# Antibody substitutions against the helical face of HmoA

The binder covered a mostly helical surface of HmoA, a heme-degrading monooxygenase from an unclassified Acinetobacter. One helix supplied most of this surface, with acidic residues at its start, a hydrophobic middle and polar residues toward its end, and a second helical segment lay alongside. Every structure and outcome below was computed from models of the interface, and none was measured.

Target sequence: MNFVVIFKAKIKNIDDEYVILASQMRHKAMHDYHCIKFESYQEKDNEVSLSYWSRLEDIQAWRQDTQHLYAQQKGRLSWYDTYSIEVCQIQRAYQSE

Starting antibody Fv, numbered sequentially along each chain: VH: QVQLVQSGAEVKKPGASVKVSCKASGYNFTELIDHWVRQAPGQGLEWMGRILPLSGNTKYAPRLQDRVTMTRDTSTSTVYMELSSLRSEDTAVYYCARLALDEELGGTWVAYWGQGTTVTVSS VL: DVVMTQSPLSLPVTLGQPASISCKSSQSVQPRFGIIFFNWFQQRPGQSPRRLIYKASDRYSGVPDRFSGSGSGTDFTLKISRVEAEDVGVYYCMQFRGYRLTFGQGTRLEIK

A model of the two together, with the target as the first chain:
Amino acid sequence: MNFVVIFKAKIKNIDDEYVILASQMRHKAMHDYHCIKFESYQEKDNEVSLSYWSRLEDIQAWRQDTQHLYAQQKGRLSWYDTYSIEVCQIQRAYQSE
Amino acid sequence: QVQLVQSGAEVKKPGASVKVSCKASGYNFTELIDHWVRQAPGQGLEWMGRILPLSGNTKYAPRLQDRVTMTRDTSTSTVYMELSSLRSEDTAVYYCARLALDEELGGTWVAYWGQGTTVTVSS
Amino acid sequence: DVVMTQSPLSLPVTLGQPASISCKSSQSVQPRFGIIFFNWFQQRPGQSPRRLIYKASDRYSGVPDRFSGSGSGTDFTLKISRVEAEDVGVYYCMQFRGYRLTFGQGTRLEIK
């Protein structure tokens, strides 16, 4: 794992399309775009998603996925009040037993 | 294989409440949407509401929102629908309808139906 | 709300003959680049709903191949190539885009 993409959002409006599309984007990242691990945390109207990647080019390919672009556009227009995206290089990683 | 099992039939008097459960056997689901739908005798299907089990967020049909409550217990993969202030027109079969991600179908969301719970409201 | 309109509402069919059921939605249930929010299901007399078709055209496991679904966007069709006695019941289309399920009125299939 060399990179983490940090997505944070305050959700304005939740519908079933949001839930289903977000689920499918996580599935695609893992199965089609070589995402190593995808973690999502939700509390009330706040979401944090962490995706872990080996290569920046895989992140870029995922960002250009046409279904993902649709999901992002719908999010900007309908689902999110505010959001942020950070693409970070992991300098060090440690794990417990 | 996913199987939805609902609680048994209920006979109630007007003014009482009923609480129906729906449980998925053998699974811990975090990517699902649970709907409740009822069918009065000889009638079509009426949507009552839905719950997102992960967050607990609910949406109810406006006609029912003052009387219906949906809850979940994530530790047992069980959702509940409670309908209060029962009337004779609430006599129906109550179904849980679950939308869930199916990994074997390439991450496609599909629908599952419970067997139904008959609720009879009689004076 | 997305209104689902089925036709016909009553469908008497001679045993062994084909049957066709139409369902139209008031809004697209297939967004651009997207998911098909459309299912067919069957309800036999006295029974709970039985899944037939997902993604407008894909059969669930255990559904006979005489059932087929087609269509896109707002216009969907369920076909039974040769009706059998066990096919008697009510057929519903359903959409699940948004937060609410909406259903067609149902098509009652009977053997004449």

## The heavy chain along the main helix

The first design evaluated heavy-chain H35S, and the result was predicted to be a far looser binder than the starting sequence, which remained the running best. Heavy-chain His35 had only grazed target Asp16, and the serine variant could not be placed reliably on the target. So slight a contact did not explain so large a loss. The histidine may have supported the surrounding binding loops.

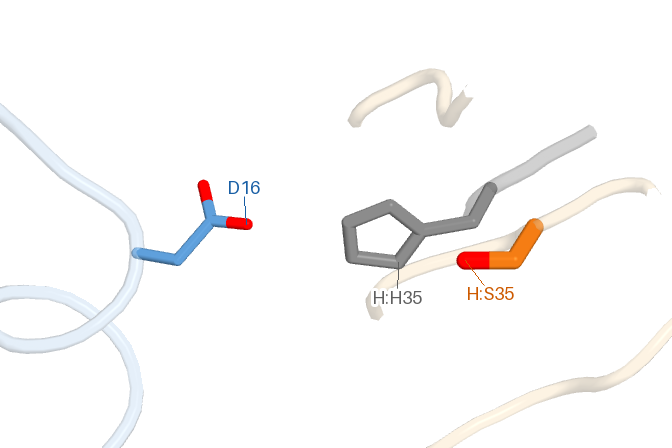
Heavy-chain H35S beside target Asp16, with the old side chain in gray, the new one in orange and the target in blue. Throughout, dashed lines are the polar contacts of just the one model drawn; the text follows the consensus of the predictions, so the two can differ.

Heavy-chain W109V seemed to leave predicted affinity about where it was, and it was not kept. Heavy-chain Trp109 had rested against target Ile20 and Ser23 and hydrogen-bonded to the serine. Valine lost that bond but still met target Ile20 and reached Gln24, while some packing elsewhere, on target Val19, Ile20 and Tyr70, dropped away. A smaller hydrophobic side chain apparently sufficed here.

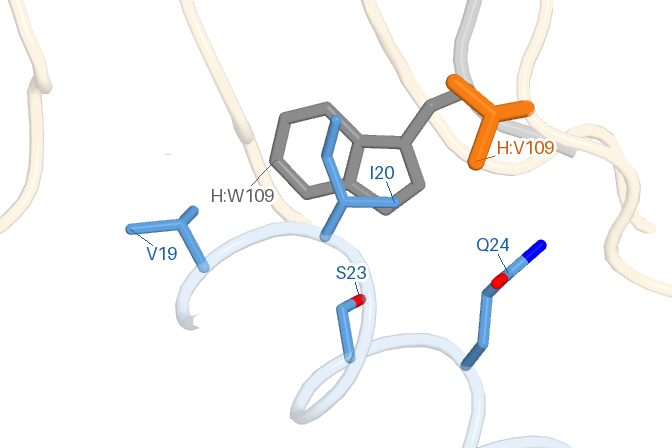
Heavy-chain W109V with target Val19, Ile20, Ser23 and Gln24.

Under heavy-chain I33Y, modelled binding was far worse, and the running best stood. Heavy-chain Ile33, in CDR-H1, had nestled against target Asp16, Val19 and Ile20, whereas the tyrosine variant gave no dependable bound structure. A compact aliphatic group suits such a close approach to a helix, and the longer, rigid ring probably did not fit.

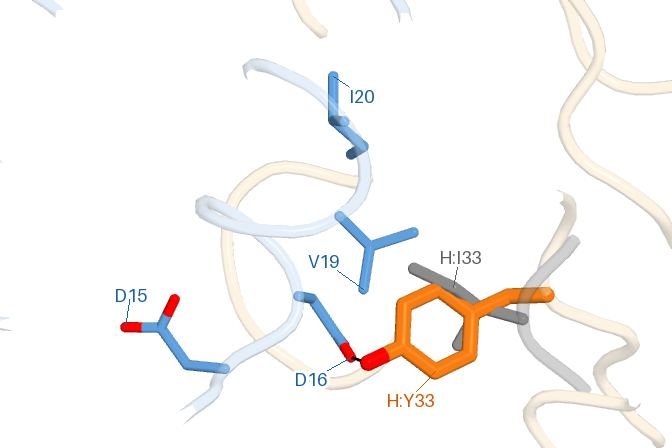
Heavy-chain I33Y with target Asp15, Asp16, Val19 and Ile20.

## Target Asp16, Glu17 and the neighbouring helix

As for heavy-chain R50H + light-chain F37H, the design was predicted to bind far more loosely and was dropped. Heavy-chain Arg50 had formed a salt bridge with target Asp16, and light-chain Phe37 had lain against target Glu17 and Ile20. No trustworthy complex emerged for the variant. Histidine is shorter than arginine, usually uncharged and more polar than phenylalanine, so either substitution could have caused the loss.

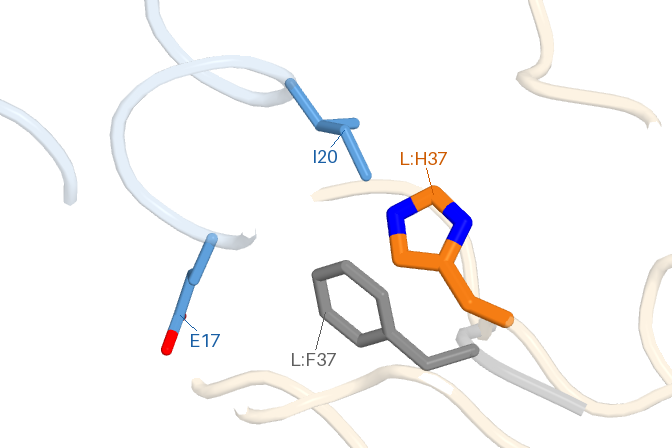
Light-chain F37H near target Glu17 and Ile20, with the variant laid onto the earlier design's pose.

Next came light-chain F33W, which gave a tighter predicted binder and became the running best. In CDR-L1, light-chain Phe33 had touched target Thr66 and Tyr70, and tryptophan kept only Tyr70. The hydrogen bond from heavy-chain Glu31 to target Ser23 also disappeared, as did the packing of light-chain Pro31 on target Tyr70 and of light-chain Phe37 on target Glu17. These contacts did not account for the gain.

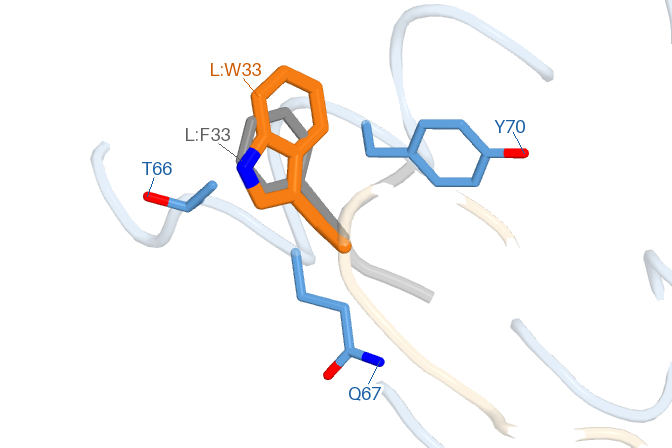
Light-chain F33W with target Thr66, Gln67 and Tyr70.

Heavy-chain I33Y, repeated on this new background, appeared to leave computed affinity far lower and was again discarded. The isoleucine had still been seated on target Asp16, Val19 and Ile20, and the tyrosine variant again lacked a credible placement. The repeat strengthened the inference that this site had little room for a large ring.

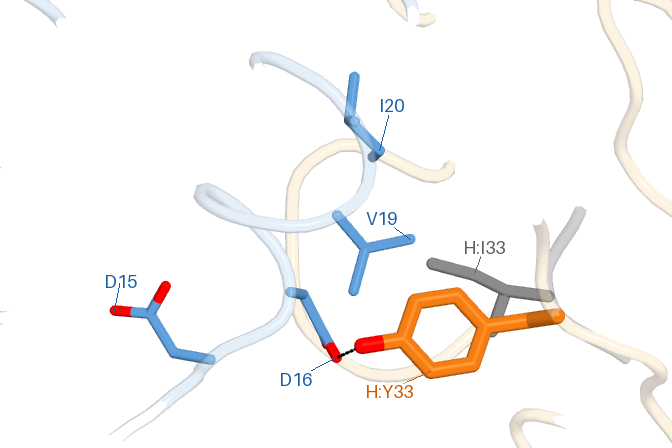
Heavy-chain I33Y beside target Asp15, Asp16, Val19 and Ile20.

## The light-chain loops CDR-L1 and CDR-L3

With light-chain R32L + W33F, predicted binding was better, and both substitutions were carried forward. Light-chain Arg32 had made no lasting contact, while leucine brushed target Glu17 and Ile20. The restored light-chain Phe33 lay against target Leu21, Gln67 and Tyr70. Across the interface, heavy-chain Leu52 gained contact with target Asp16, and heavy-chain Leu54 with target Ile14 and Tyr18.

Because W33F undid the earlier substitution, this design differed from the start only by R32L, which therefore accounted for its predicted advantage over the start. An uncharged, nonpolar side chain plausibly sat more easily beside the hydrophobic middle of the helix.

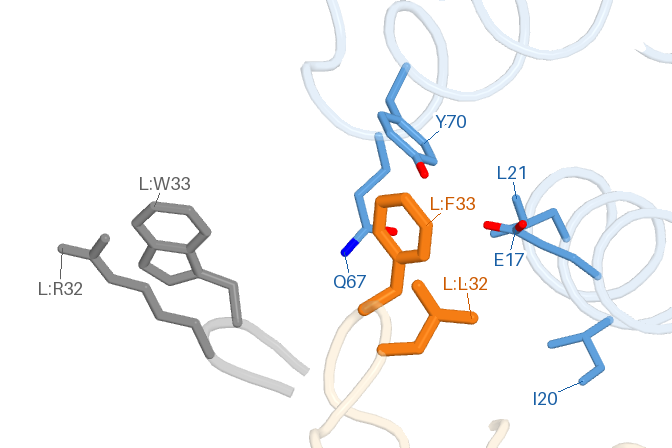
Light-chain R32L + W33F with target Glu17, Ile20, Leu21, Gln67 and Tyr70, the old binder laid onto the new pose.

Regarding light-chain Y99S, the design was predicted to bind more tightly and became the running best. Light-chain Tyr99, in CDR-L3, had only skimmed target Asp16. Serine hydrogen-bonded to it, although heavy-chain Leu54 lost its contact with target Ile14. A short hydroxyl side chain is a natural partner for a carboxylate, but the gain could also have come from removing the bulky ring.

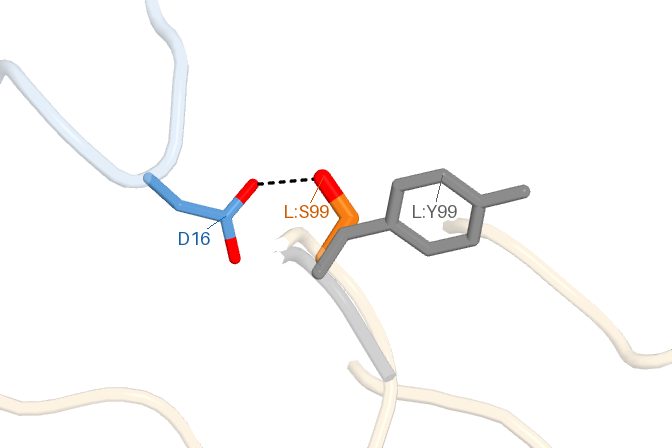
Light-chain Y99S beside target Asp16.

The following design evaluated light-chain S99G, and it was modelled as about as tight a binder as the running best, so serine stayed. Glycine gave up the hydrogen bond and hardly reached target Asp16. Light-chain Phe33 traded target Gln67 for Glu17, Ile20 and Leu21, while light-chain Leu32 left target Leu21 and heavy-chain Ile33 left target Val19. Since the bond proved dispensable, small size seemed the likelier reason that serine had outperformed tyrosine.

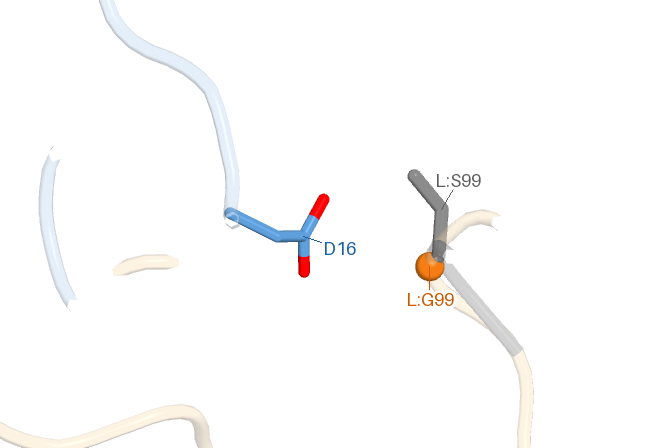
Light-chain S99G beside target Asp16.

## The helix from target Ile20 to His27

Heavy-chain L101F appeared to leave expected affinity essentially unchanged, and leucine was retained. Both side chains at this CDR-H3 position covered target Ser23, Gln24 and His27. Heavy-chain Trp109 moved its hydrogen bond from target Ser23 to the backbone of Ile20 and packed against Ser23 instead, and light-chain Leu32 reached target Tyr70. The site seemed to accept either hydrophobic shape.

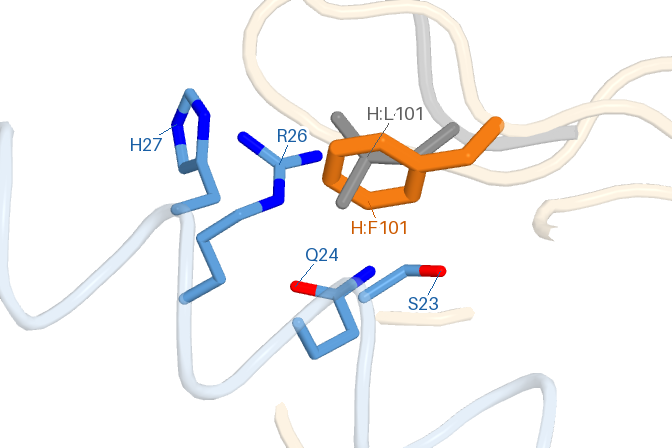
Heavy-chain L101F with target Ser23, Gln24, Arg26 and His27.

Under light-chain F37L, computed binding was worse, and the substitution was set aside. Light-chain Phe37 had pressed against target Ile20, which leucine scarcely reached. Neighbouring contacts shifted too, with light-chain Leu32 going from target Leu21 to Ile20 and light-chain Phe33 from target Gln67 to Glu17. Hydrophobic character alone was apparently insufficient without the reach of the ring.

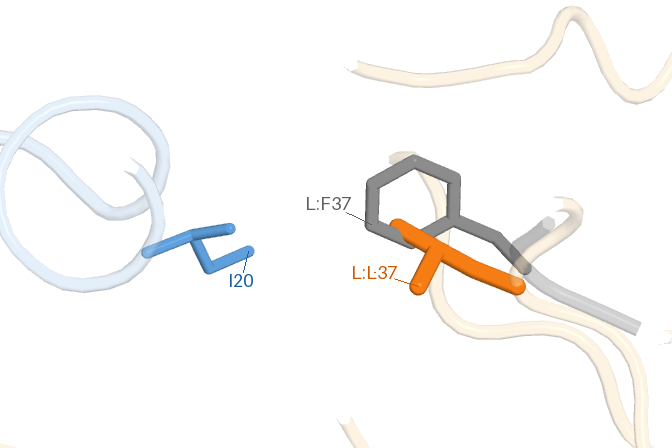
Light-chain F37L beside target Ile20.

As for heavy-chain L32G + light-chain L32Y, the design was predicted to bind more tightly, and both substitutions entered the running best. Heavy-chain residue 32 made only glancing contact with target Val19, whether leucine or glycine. Light-chain Leu32 had rested on target Leu21, whereas tyrosine spread across Glu17, Ile20 and Leu21 and hydrogen-bonded to Glu17. Light-chain Phe96 also gained contact with target Asp16. A ring tipped with a hydroxyl suited this boundary between hydrophobic and acidic surface, but neither substitution was tested alone, so the gain belonged to the pair.

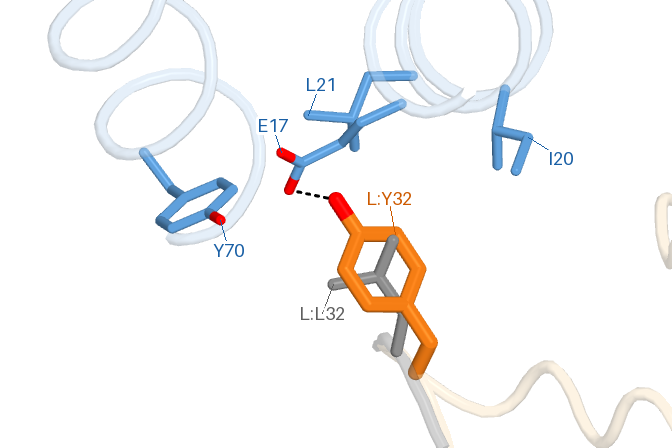
Light-chain L32Y with target Glu17, Ile20, Leu21 and Tyr70.

## The heavy-chain loops and light-chain Phe37

Heavy-chain I33D + L54D was evaluated next, and it gave a far looser predicted binder that was not kept. Heavy-chain Ile33 had contacted target Asp16, Val19 and Ile20, and heavy-chain Leu54 had lain against target Ile14, Tyr18 and Gln42. The variant had no reliable bound arrangement. The aspartates probably sacrificed nonpolar packing while bringing negative charge toward target Asp15 and Asp16, though their separate effects were unknown.

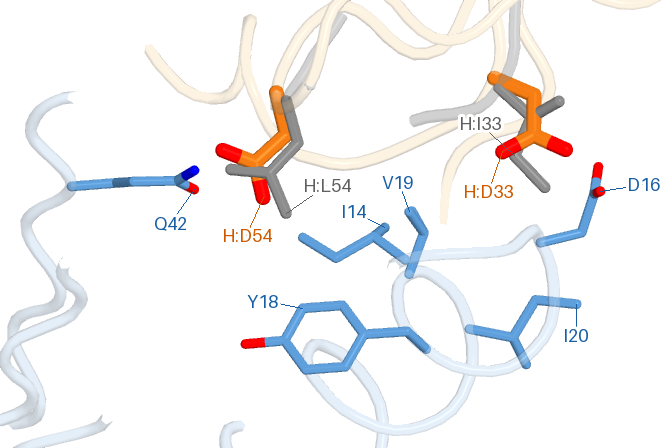
Heavy-chain I33D + L54D laid onto the earlier design's pose, with target Ile14, Asp16, Tyr18, Val19, Ile20 and Gln42.

Heavy-chain G107S + light-chain F37Y seemed to leave predicted affinity lower, so the running best was unchanged. Heavy-chain Gly107 had lightly touched target Gln24 and His27, and serine settled against His27. Light-chain Tyr37 lost the phenylalanine's contact with target Ile20 and held no other. That loss echoed F37L and suggested that a hydroxyl was poorly accommodated there, although the serine could also have contributed.

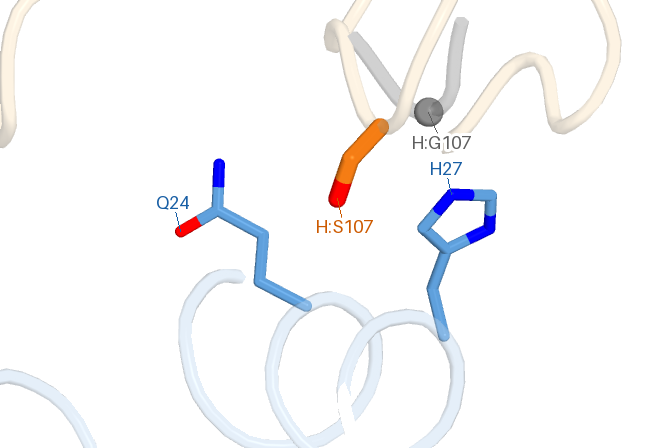
Heavy-chain G107S with target Gln24 and His27.

With heavy-chain W109S, modelled binding was worse, and tryptophan stayed. Heavy-chain Trp109 had covered target Val19, Ile20 and Ser23. Serine made no persistent contact, and light-chain Ile35 also came away from target Gln24. Valine had been tolerated on an earlier background, so the position appeared to need hydrophobic contact with the helix more than tryptophan itself.

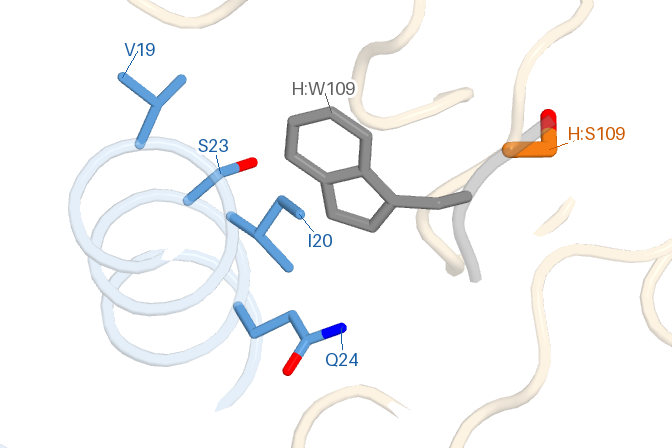
Heavy-chain W109S with target Val19, Ile20, Ser23 and Gln24.

## The whole interface

The best design overall differed from the start by heavy-chain L32G and light-chain R32Y + Y99S. It was predicted to bind far better than the start, and its interface was modelled with confidence.

Final sequence: VH: QVQLVQSGAEVKKPGASVKVSCKASGYNFTEGIDHWVRQAPGQGLEWMGRILPLSGNTKYAPRLQDRVTMTRDTSTSTVYMELSSLRSEDTAVYYCARLALDEELGGTWVAYWGQGTTVTVSS VL: DVVMTQSPLSLPVTLGQPASISCKSSQSVQPYFGIIFFNWFQQRPGQSPRRLIYKASDRYSGVPDRFSGSGSGTDFTLKISRVEAEDVGVYYCMQFRGSRLTFGQGTRLEIK

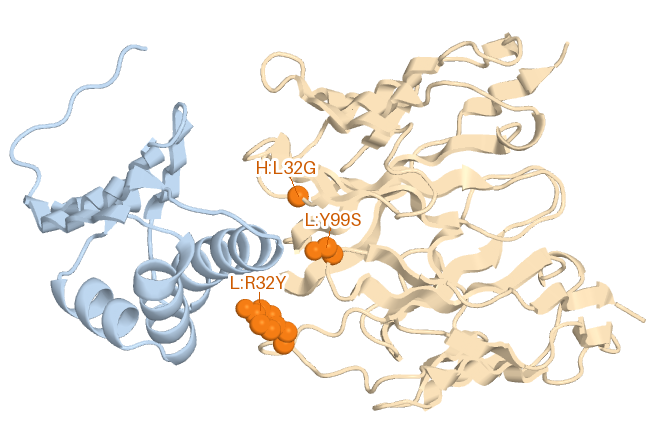
The whole final complex, with the target in pale blue, the binder in pale orange and the side chains that differ from the start as orange spheres.

The predictions favored a close hydrophobic fit around target Val19, Ile20 and Leu21. This came from a compact isoleucine at heavy-chain 33, phenylalanine at light-chain 37 and a nonpolar side chain, tryptophan or valine, at heavy-chain 109. At light-chain 32, leucine was preferred to arginine, and a tyrosine reaching target Glu17 did better still when paired with heavy-chain Gly32. Toward the edges, leucine or phenylalanine served at heavy-chain 101, and an aromatic ring at light-chain 33 met target Tyr70.

Around target Asp16, the favored designs kept heavy-chain His35 and the salt bridge from heavy-chain Arg50, with a small residue at light-chain 99. Heavy-chain Glu31 and Glu103 paired with target Arg26, though neither was varied.

The predictions disfavored tyrosine at heavy-chain 33, serine at heavy-chain 35 or 109, and leucine at light-chain 37. They also disfavored several changes tested only as pairs: aspartates at heavy-chain 33 and 54, histidines at heavy-chain 50 and light-chain 37, and heavy-chain Ser107 with light-chain Tyr37.